Researcher: The target is a NUDIX hydrolase from the Terrabacteria group: MTVRCIMVFLYKWQNGEPRYLLLKRNPKLGGYWQPVTGFIDEPETNRHAALRELTEETGIEEYERVTDPNHYFFFDMNGTSCSVSVLAVEVTDPPEIEISFEHTECKWLSYEEARQTLYWENNVETLDKLHQQLLAQGKH

The starting nanobody is: QVQLVESGGGLVQPGGRLRLSCAASGFTFIPYVMQWYRQSPGTERELVAAIDHFGIGADYGDSVKGRFTISRDNAKTTVYLEMNSLKPEDTATYYCSAERKYTQYWGRGTQVTVSS

A model of the two together, with the target as the first chain:
């Protein structure tokens, strides 16, 4: 069986560089650092699921833009196959992050810090592609 | 209709073992953290064990660590609790629970009695 998942990189511009929000999963749920992630509830779209999960996991309800890095991947974990659709969301002057029970900590990190903090290699690969895309746009 | 149906409870002597099962239906199973709670008369309901979506992480109450093991089978939408080295103080009603963000479902419970 294949479960449909969403991954959301929330970012903001600081001193001309993007900074990314990472969340630390509750130790009893793995304890690793990740971007906002969640499951797609049929029949919702990838975009709807991404924005819903963003609000549920961070409390953020307003954003500047949504970027699709044209990236998705698959993984298997303990007999469960998952497909992951990726979106990026830009915020300006975001409010204090309100983390859910699934996480214990959050941090706004530079690209280099986020790259070294992410636990899963597929998350690092996704961040690398998104970061190159954001730099090519040359904004803020 | 959401259902969580526990089974496998019963009467067992101290030092014995039991395996509880919880069959889930009526909702999408994988997004939920699955849990076992228990409650004895006159006490508050306490967490016994919890297991994440993919079975990577599990947590246990201090009094059951090393004796109980939680597992889940996502293909069968079932969560298990293997209980070994049972003690009289493990006597309780055991409840299956599924939790996601602001949603939590409960089973009706199954009785476990550990007595001579």
């Amino acid at each position: 069986m294949t479960v449909r998942c969403i991954m959301v990189f929330l970012y903001k511009w600081q001193n001309g560089e993007p900074r990314y929000l990472l969340l630390k999963r509750n130790p009893k749920l793995g304890g690793y650092w990740q971007p906002v992630t969640g499951f797609i509830d049929e029949p919702e779209t990838n975009r709807h699921a991404a924005l819903r999960e963003l609000t549920e996991e961070t409390g953020i309800e307003e954003y500047e833009r949504v970027t699709d890095p044209n990236h998705y991947f698959f993984f298997d974990m303990n007999g469960t196959s998952c497909s992951v659709s990726v979106l990026a969301v830009e915020v300006t002057d975001p409010p204090e992050i309100e983390i859910s029970f699934e996480h214990t900590e959050c941090k706004w990190l530079s690209y280099e810090e986020a790259r070294q903090t992410l636990y899963w290699e597929n998350n690092v690969e996704t961040l690398d592609k998104l970061h190159q895309q954001l730099l090519a746009q040359g904004k803020h | 209709q959401v259902q969580l149906v526990e089974s496998g409870g019963g009467l067992v002597q101290p030092g014995g073992r039991l395996r509880l099962s919880c069959a889930a239906s009526g909702f999408t199973f994988i997004p939920y953290v699955m849990q076992w709670y228990r409650q004895s008369p006159g006490t508050e309901r306490e967490l016994v064990a919890a297991i994440d979506h993919f079975g990577i992480g599990a947590d246990y109450g201090d009094s059951v660590k090393g004796r109980f093991t939680i597992s889940r089978d996502n293909a069968k939408t079932t969560v298990y609790l293997e209980m070994n080295s049972l003690k009289p103080e493990d006597t309780a009603t055991y409840y299956c629970s599924a939790e996601r963000k602001y949603t939590q479902y409960w089973g009706r419970g199954t009785q476990v009695t550990v007595s001579s």

Where do they meet?

Modeller: Numbering each chain sequentially, binder Ile30, Pro31, His53 and Phe54 gather around target Phe39, on a largely hydrophobic strand surface that includes Val3 and Met77. CDR2 also reaches the target's Lys28 loop, while CDR3 faces target Phe101 and an acidic helix carrying Glu56. All structures are predictions, and every verdict on binding is computed from them rather than measured.

Researcher: What does Gly57Tyr do in CDR2?

Modeller: It is predicted to boost binding, and this candidate becomes the template for further mutations. Glycine has no stable partner, whereas tyrosine lies against target Leu29, Gly30 and Tyr32. Its broad ring probably covers surface that glycine leaves bare.

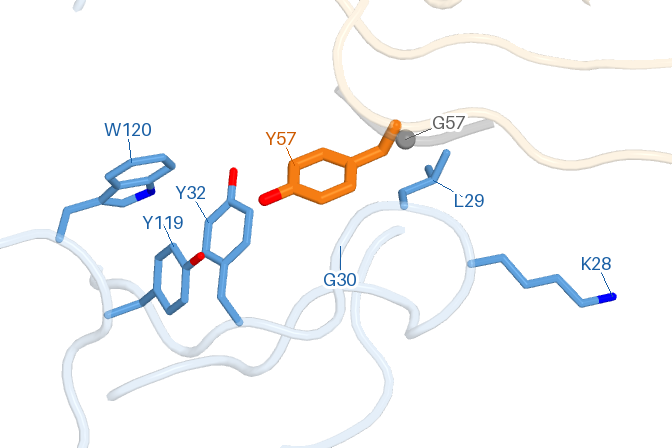
Gly57Tyr near target Leu29, Gly30 and Tyr32, with the old residue gray, the new orange and the target blue. The close-ups each come from a single predicted structure, whose polar contacts are dashed; the discussion ignores those that don't recur across predictions.

Researcher: And Phe54Met with Tyr57Val?

Modeller: That candidate scores far below the template. It removes two CDR2 rings, one meeting target Phe39, Phe75, Met77 and Thr80, the other the Leu29 loop. No reliable binding arrangement emerges, so the replacements' contacts are unknown.

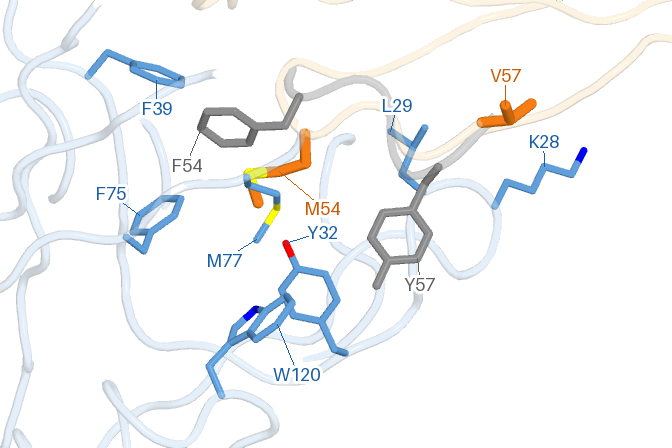
Phe54Met and Tyr57Val laid onto the template's pose, near target Leu29, Phe39 and Met77.

Researcher: What about Phe54His, Tyr57Arg and Asp59Thr?

Modeller: This is a much poorer predicted binder, with no trustworthy placement. More polar side chains may suit those two hydrophobic sites badly, but binder Asp59, which touches target Lys28, changes too, so the causes are entangled.

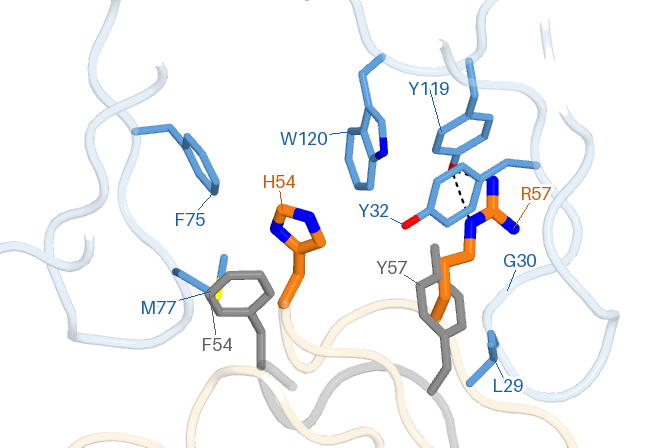
Phe54His and Tyr57Arg near target Leu29, Tyr32, Phe75 and Met77.

Researcher: How do Ile30Val, Val33Ile and Tyr102His fare?

Modeller: They come out ahead in the prediction and enter the template. In CDR1, Val30 keeps target Val3, Phe39 and Thr80 but gives up Met1, while the longer Ile33 reaches target Leu29. In CDR3, His102 loses tyrosine's contact with target Glu56. Ile33's reach may help, though no mutation is isolated.

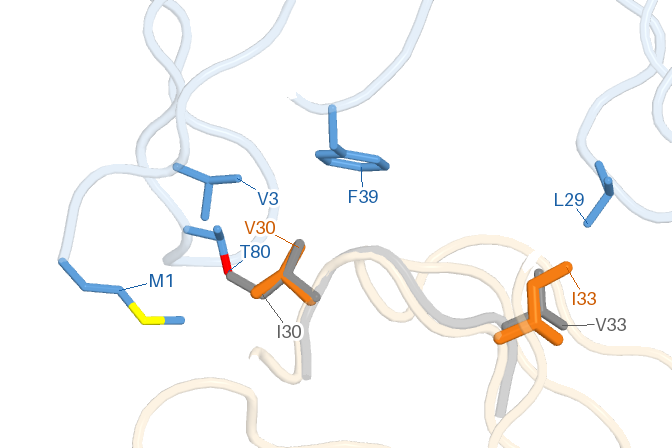
Ile30Val and Val33Ile near target Val3, Leu29 and Phe39.

Researcher: What happens with Tyr57Leu?

Modeller: It is predicted to diminish binding. Leucine only grazes target Leu29 and Gly30 and misses Tyr32, and binder Asp59 loses target Lys28. Hydrophobicity alone seems insufficient here without the ring's length and flat face.

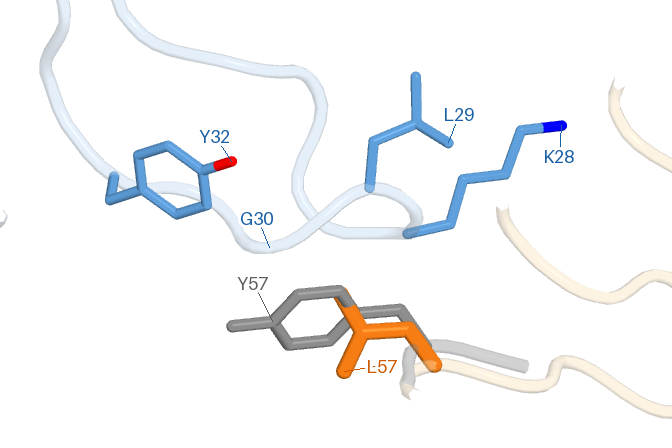
Tyr57Leu beside target Lys28, Leu29, Gly30 and Tyr32.

Researcher: And Pro31Gly with Lys101Pro?

Modeller: The pair scores above the template and is carried forward. In CDR3, Lys101 forms salt bridges with target Glu53, Glu56, Glu57 and Glu102; proline instead nestles against Glu56, Ser100, Phe101 and Glu102. In CDR1, Gly31 retains little of proline's contact with target Phe39.

Elsewhere, binder Thr28 and Gly55 gain hydrogen bonds to target Asp41 and Asn78 respectively, Ile33 gains target Phe101, and Tyr57 loses target Tyr32. Snug packing may outweigh salt bridges, which must compete with water, but either mutation could be responsible.

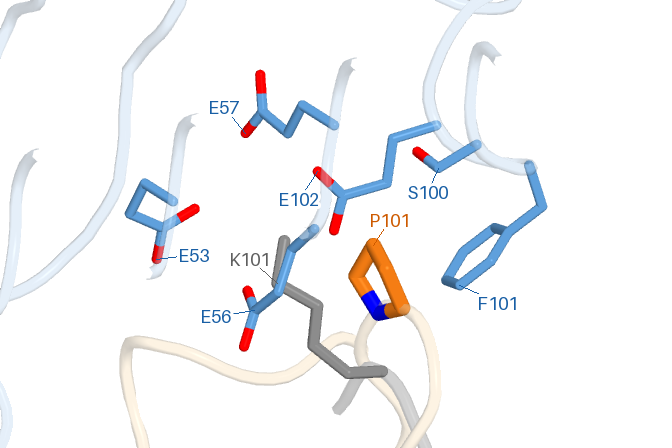
Lys101Pro among target Glu56, Ser100, Phe101 and Glu102.

Researcher: What of Gly31His, Phe54Val and Pro101Glu?

Modeller: They are predicted to be strongly deleterious, and the complex is too uncertain to read contacts from. Plausibly, valine underfills Phe54's site and glutamate is repelled by target Glu56 and Glu102.

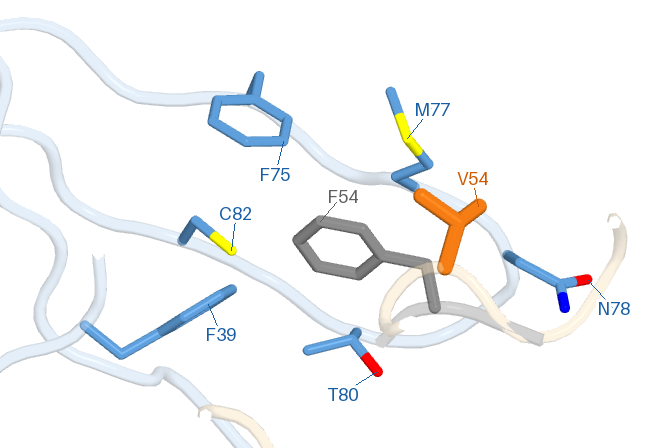
Phe54Val superimposed on the template's pose, near target Phe39, Phe75 and Met77.

Researcher: How about Ile33Ser with Asp52Glu?

Modeller: This candidate comes out behind in the prediction. In CDR2, Glu52 rests on target Leu29, which aspartate only brushes, but Ser33 loses isoleucine's contact with target Phe101. The lost hydrophobic packing may cost more than glutamate recovers.

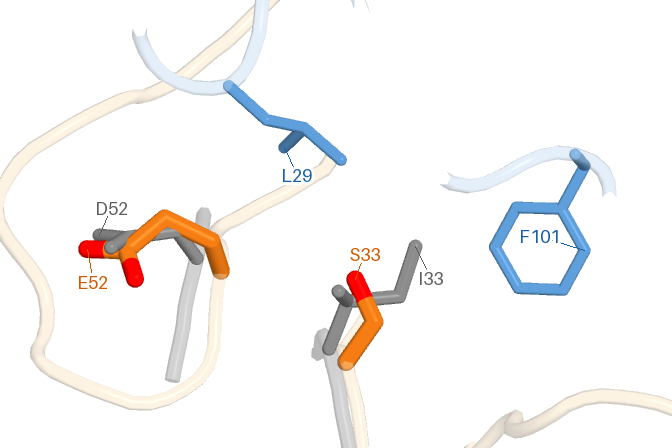
Ile33Ser and Asp52Glu with target Leu29 and Phe101.

Researcher: What does reverting with Val30Ile do?

Modeller: It is predicted to be neutral, so valine stays. Both branched side chains meet target Val3 and Phe39, and isoleucine's added contact with Thr80 brings no evident benefit.

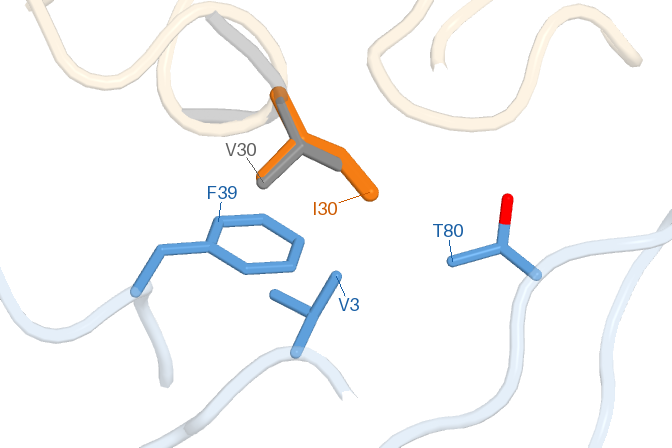
Val30Ile beside target Val3, Phe39 and Thr80.

Researcher: And Gly55Pro, Tyr57Arg and Arg100His?

Modeller: Together they score far below the template, without a dependable pose. In the template, Gly55's backbone bonds to target Asn78, Tyr57 covers target Leu29 and Gly30, and Arg100 forms salt bridges with target Asp41 and Glu56. Proline restricts the backbone, and histidine is shorter than arginine and mostly uncharged, so all three sites could suffer.

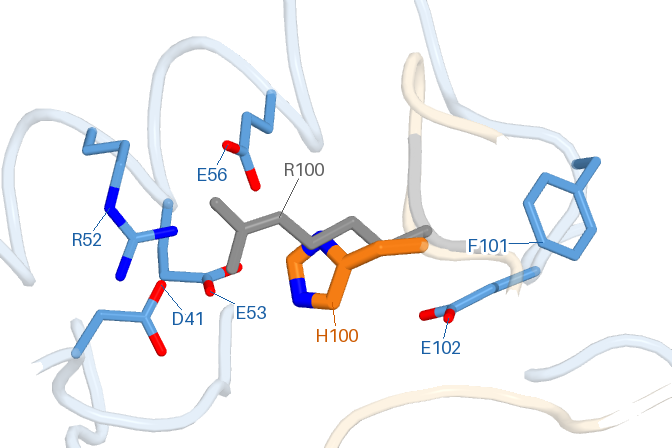
Arg100His near target Asp41, Arg52 and Glu56.

Researcher: What about the CDR3 charge reversal Glu99Lys?

Modeller: It scores about level with the template and is not kept. Either residue leans on target Phe101, suggesting that the side chain's carbon stretch matters more than its charge.

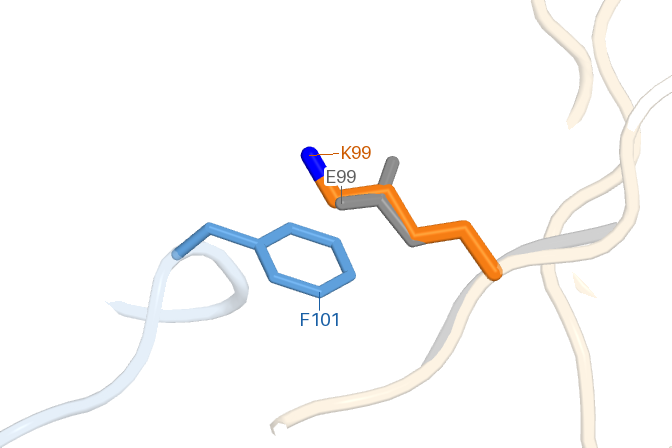
Glu99Lys beside target Phe101.

Researcher: How do Thr28Ile, Gly31Leu and Glu99Phe fare?

Modeller: They come out far behind in the prediction, and the nanobody cannot be placed with confidence. Isoleucine lacks threonine's hydroxyl for bonding to target Asp41, and leucine might crowd target Phe39. Phenylalanine's effect beside target Phe101 cannot be separated out.

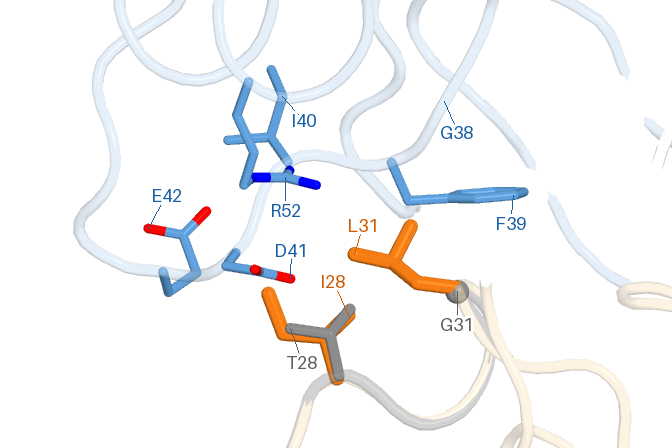
Thr28Ile and Gly31Leu overlaid on the template's pose, near target Phe39 and Asp41.

Researcher: And Phe54Ser alone?

Modeller: It is a poorer predicted binder. Serine keeps target Met77 and the backbone hydrogen bond to Asn78, but loses Phe39, Phe75, Thr80 and Cys82. Hydrogen bonds from binder Gly55 and framework Asn74 also disappear, so the ring probably both fills this patch and steadies its surroundings.

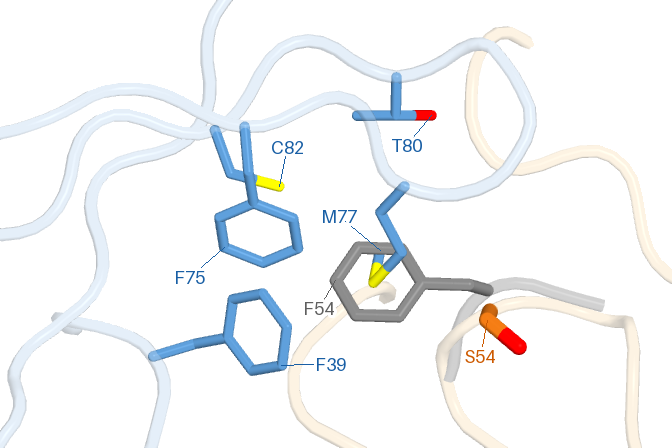
Phe54Ser among target Phe39, Phe75, Met77, Thr80 and Cys82.

Researcher: What does Pro101Gly do?

Modeller: It is predicted to diminish binding. Proline's packing against target Glu56, Ser100, Phe101 and Glu102 dwindles to a faint touch on Phe101. Binder His102, which meets target Glu56 in this template, loses that contact. Proline likely supplies both surface and loop stiffness.

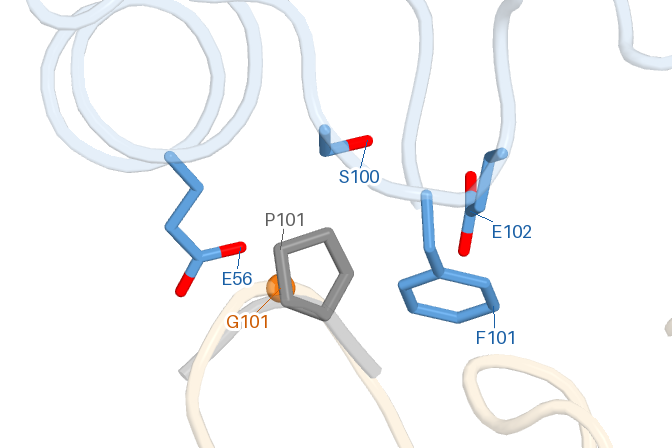
Pro101Gly near target Glu56, Ser100, Phe101 and Glu102.

Researcher: What about Val30Ile, Tyr57Gly and His102Gly?

Modeller: The combination is predicted to be deleterious. Ile30 adds target Thr80, but Gly57 leaves target Leu29 and Gly30, merely skimming Lys28, and Gly102 loses target Glu56. Since Val30Ile alone is neutral, the glycines are the likelier cause.

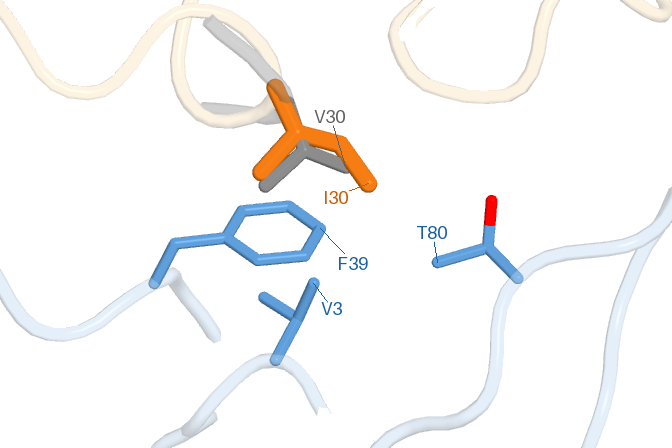
Val30Ile with target Val3, Phe39 and Thr80.

Researcher: And Val30Ile with Ala58Thr?

Modeller: Predicted binding is essentially unchanged, and the template stands. Ile30 meets target Val3 and Phe39 as valine does, and neither residue at CDR2 position 58 has a lasting contact. Binder Asn74 loses its hydrogen bond to target Thr80 without apparent cost.

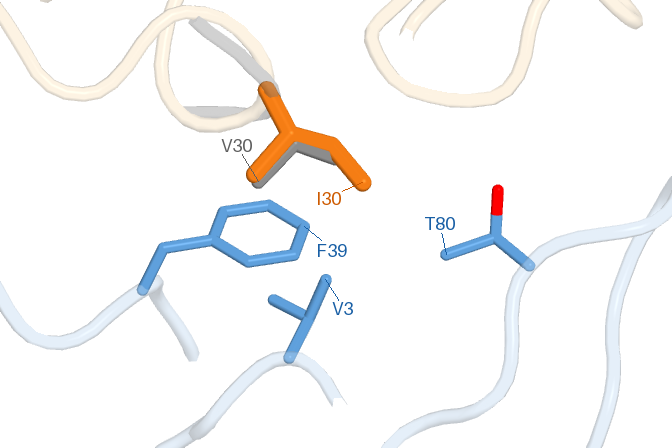
Val30Ile shown alongside target Val3, Phe39 and Thr80.

Researcher: Which design is best overall?

Modeller: The one carrying Ile30Val, Pro31Gly, Val33Ile, Gly57Tyr, Lys101Pro and Tyr102His. It is a far better predicted binder than the start, with a moderately confident interface: QVQLVESGGGLVQPGGRLRLSCAASGFTFVGYIMQWYRQSPGTERELVAAIDHFGIYADYGDSVKGRFTISRDNAKTTVYLEMNSLKPEDTATYYCSAERPHTQYWGRGTQVTVSS

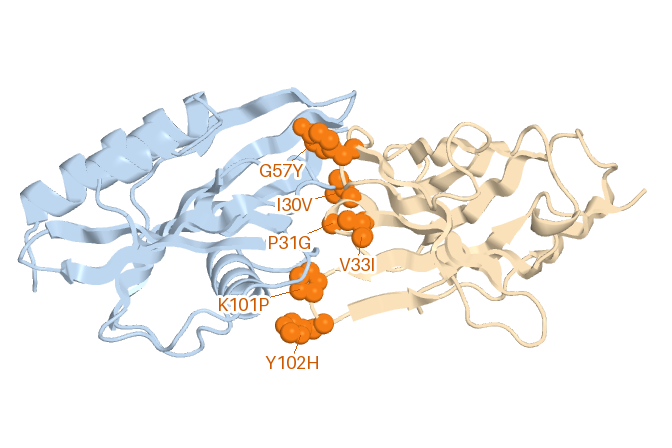
The final complex, with the target pale blue, the binder pale orange and the changed side chains as orange spheres.

Researcher: What does this target want from a binder?

Modeller: The predictions favor two aromatic residues in CDR2: Phe54 on the target's Phe39, Phe75 and Met77 patch, and Tyr57 on its Leu29 loop. In CDR3 they favor compact, rigid Pro101 against target Glu56 and Phe101.

Less directly, from combined mutations, they support hydrophobic Ile33, glycines at 31 and 55, Thr28 for hydrogen bonding to target Asp41, and Arg100 for pairing with target Asp41 and Glu56. Binder position 30 accepts valine or isoleucine, 58 alanine or threonine, and 99 glutamate or lysine. They disfavor shrinking 54, 57 or 101, and especially replacing both CDR2 rings at once.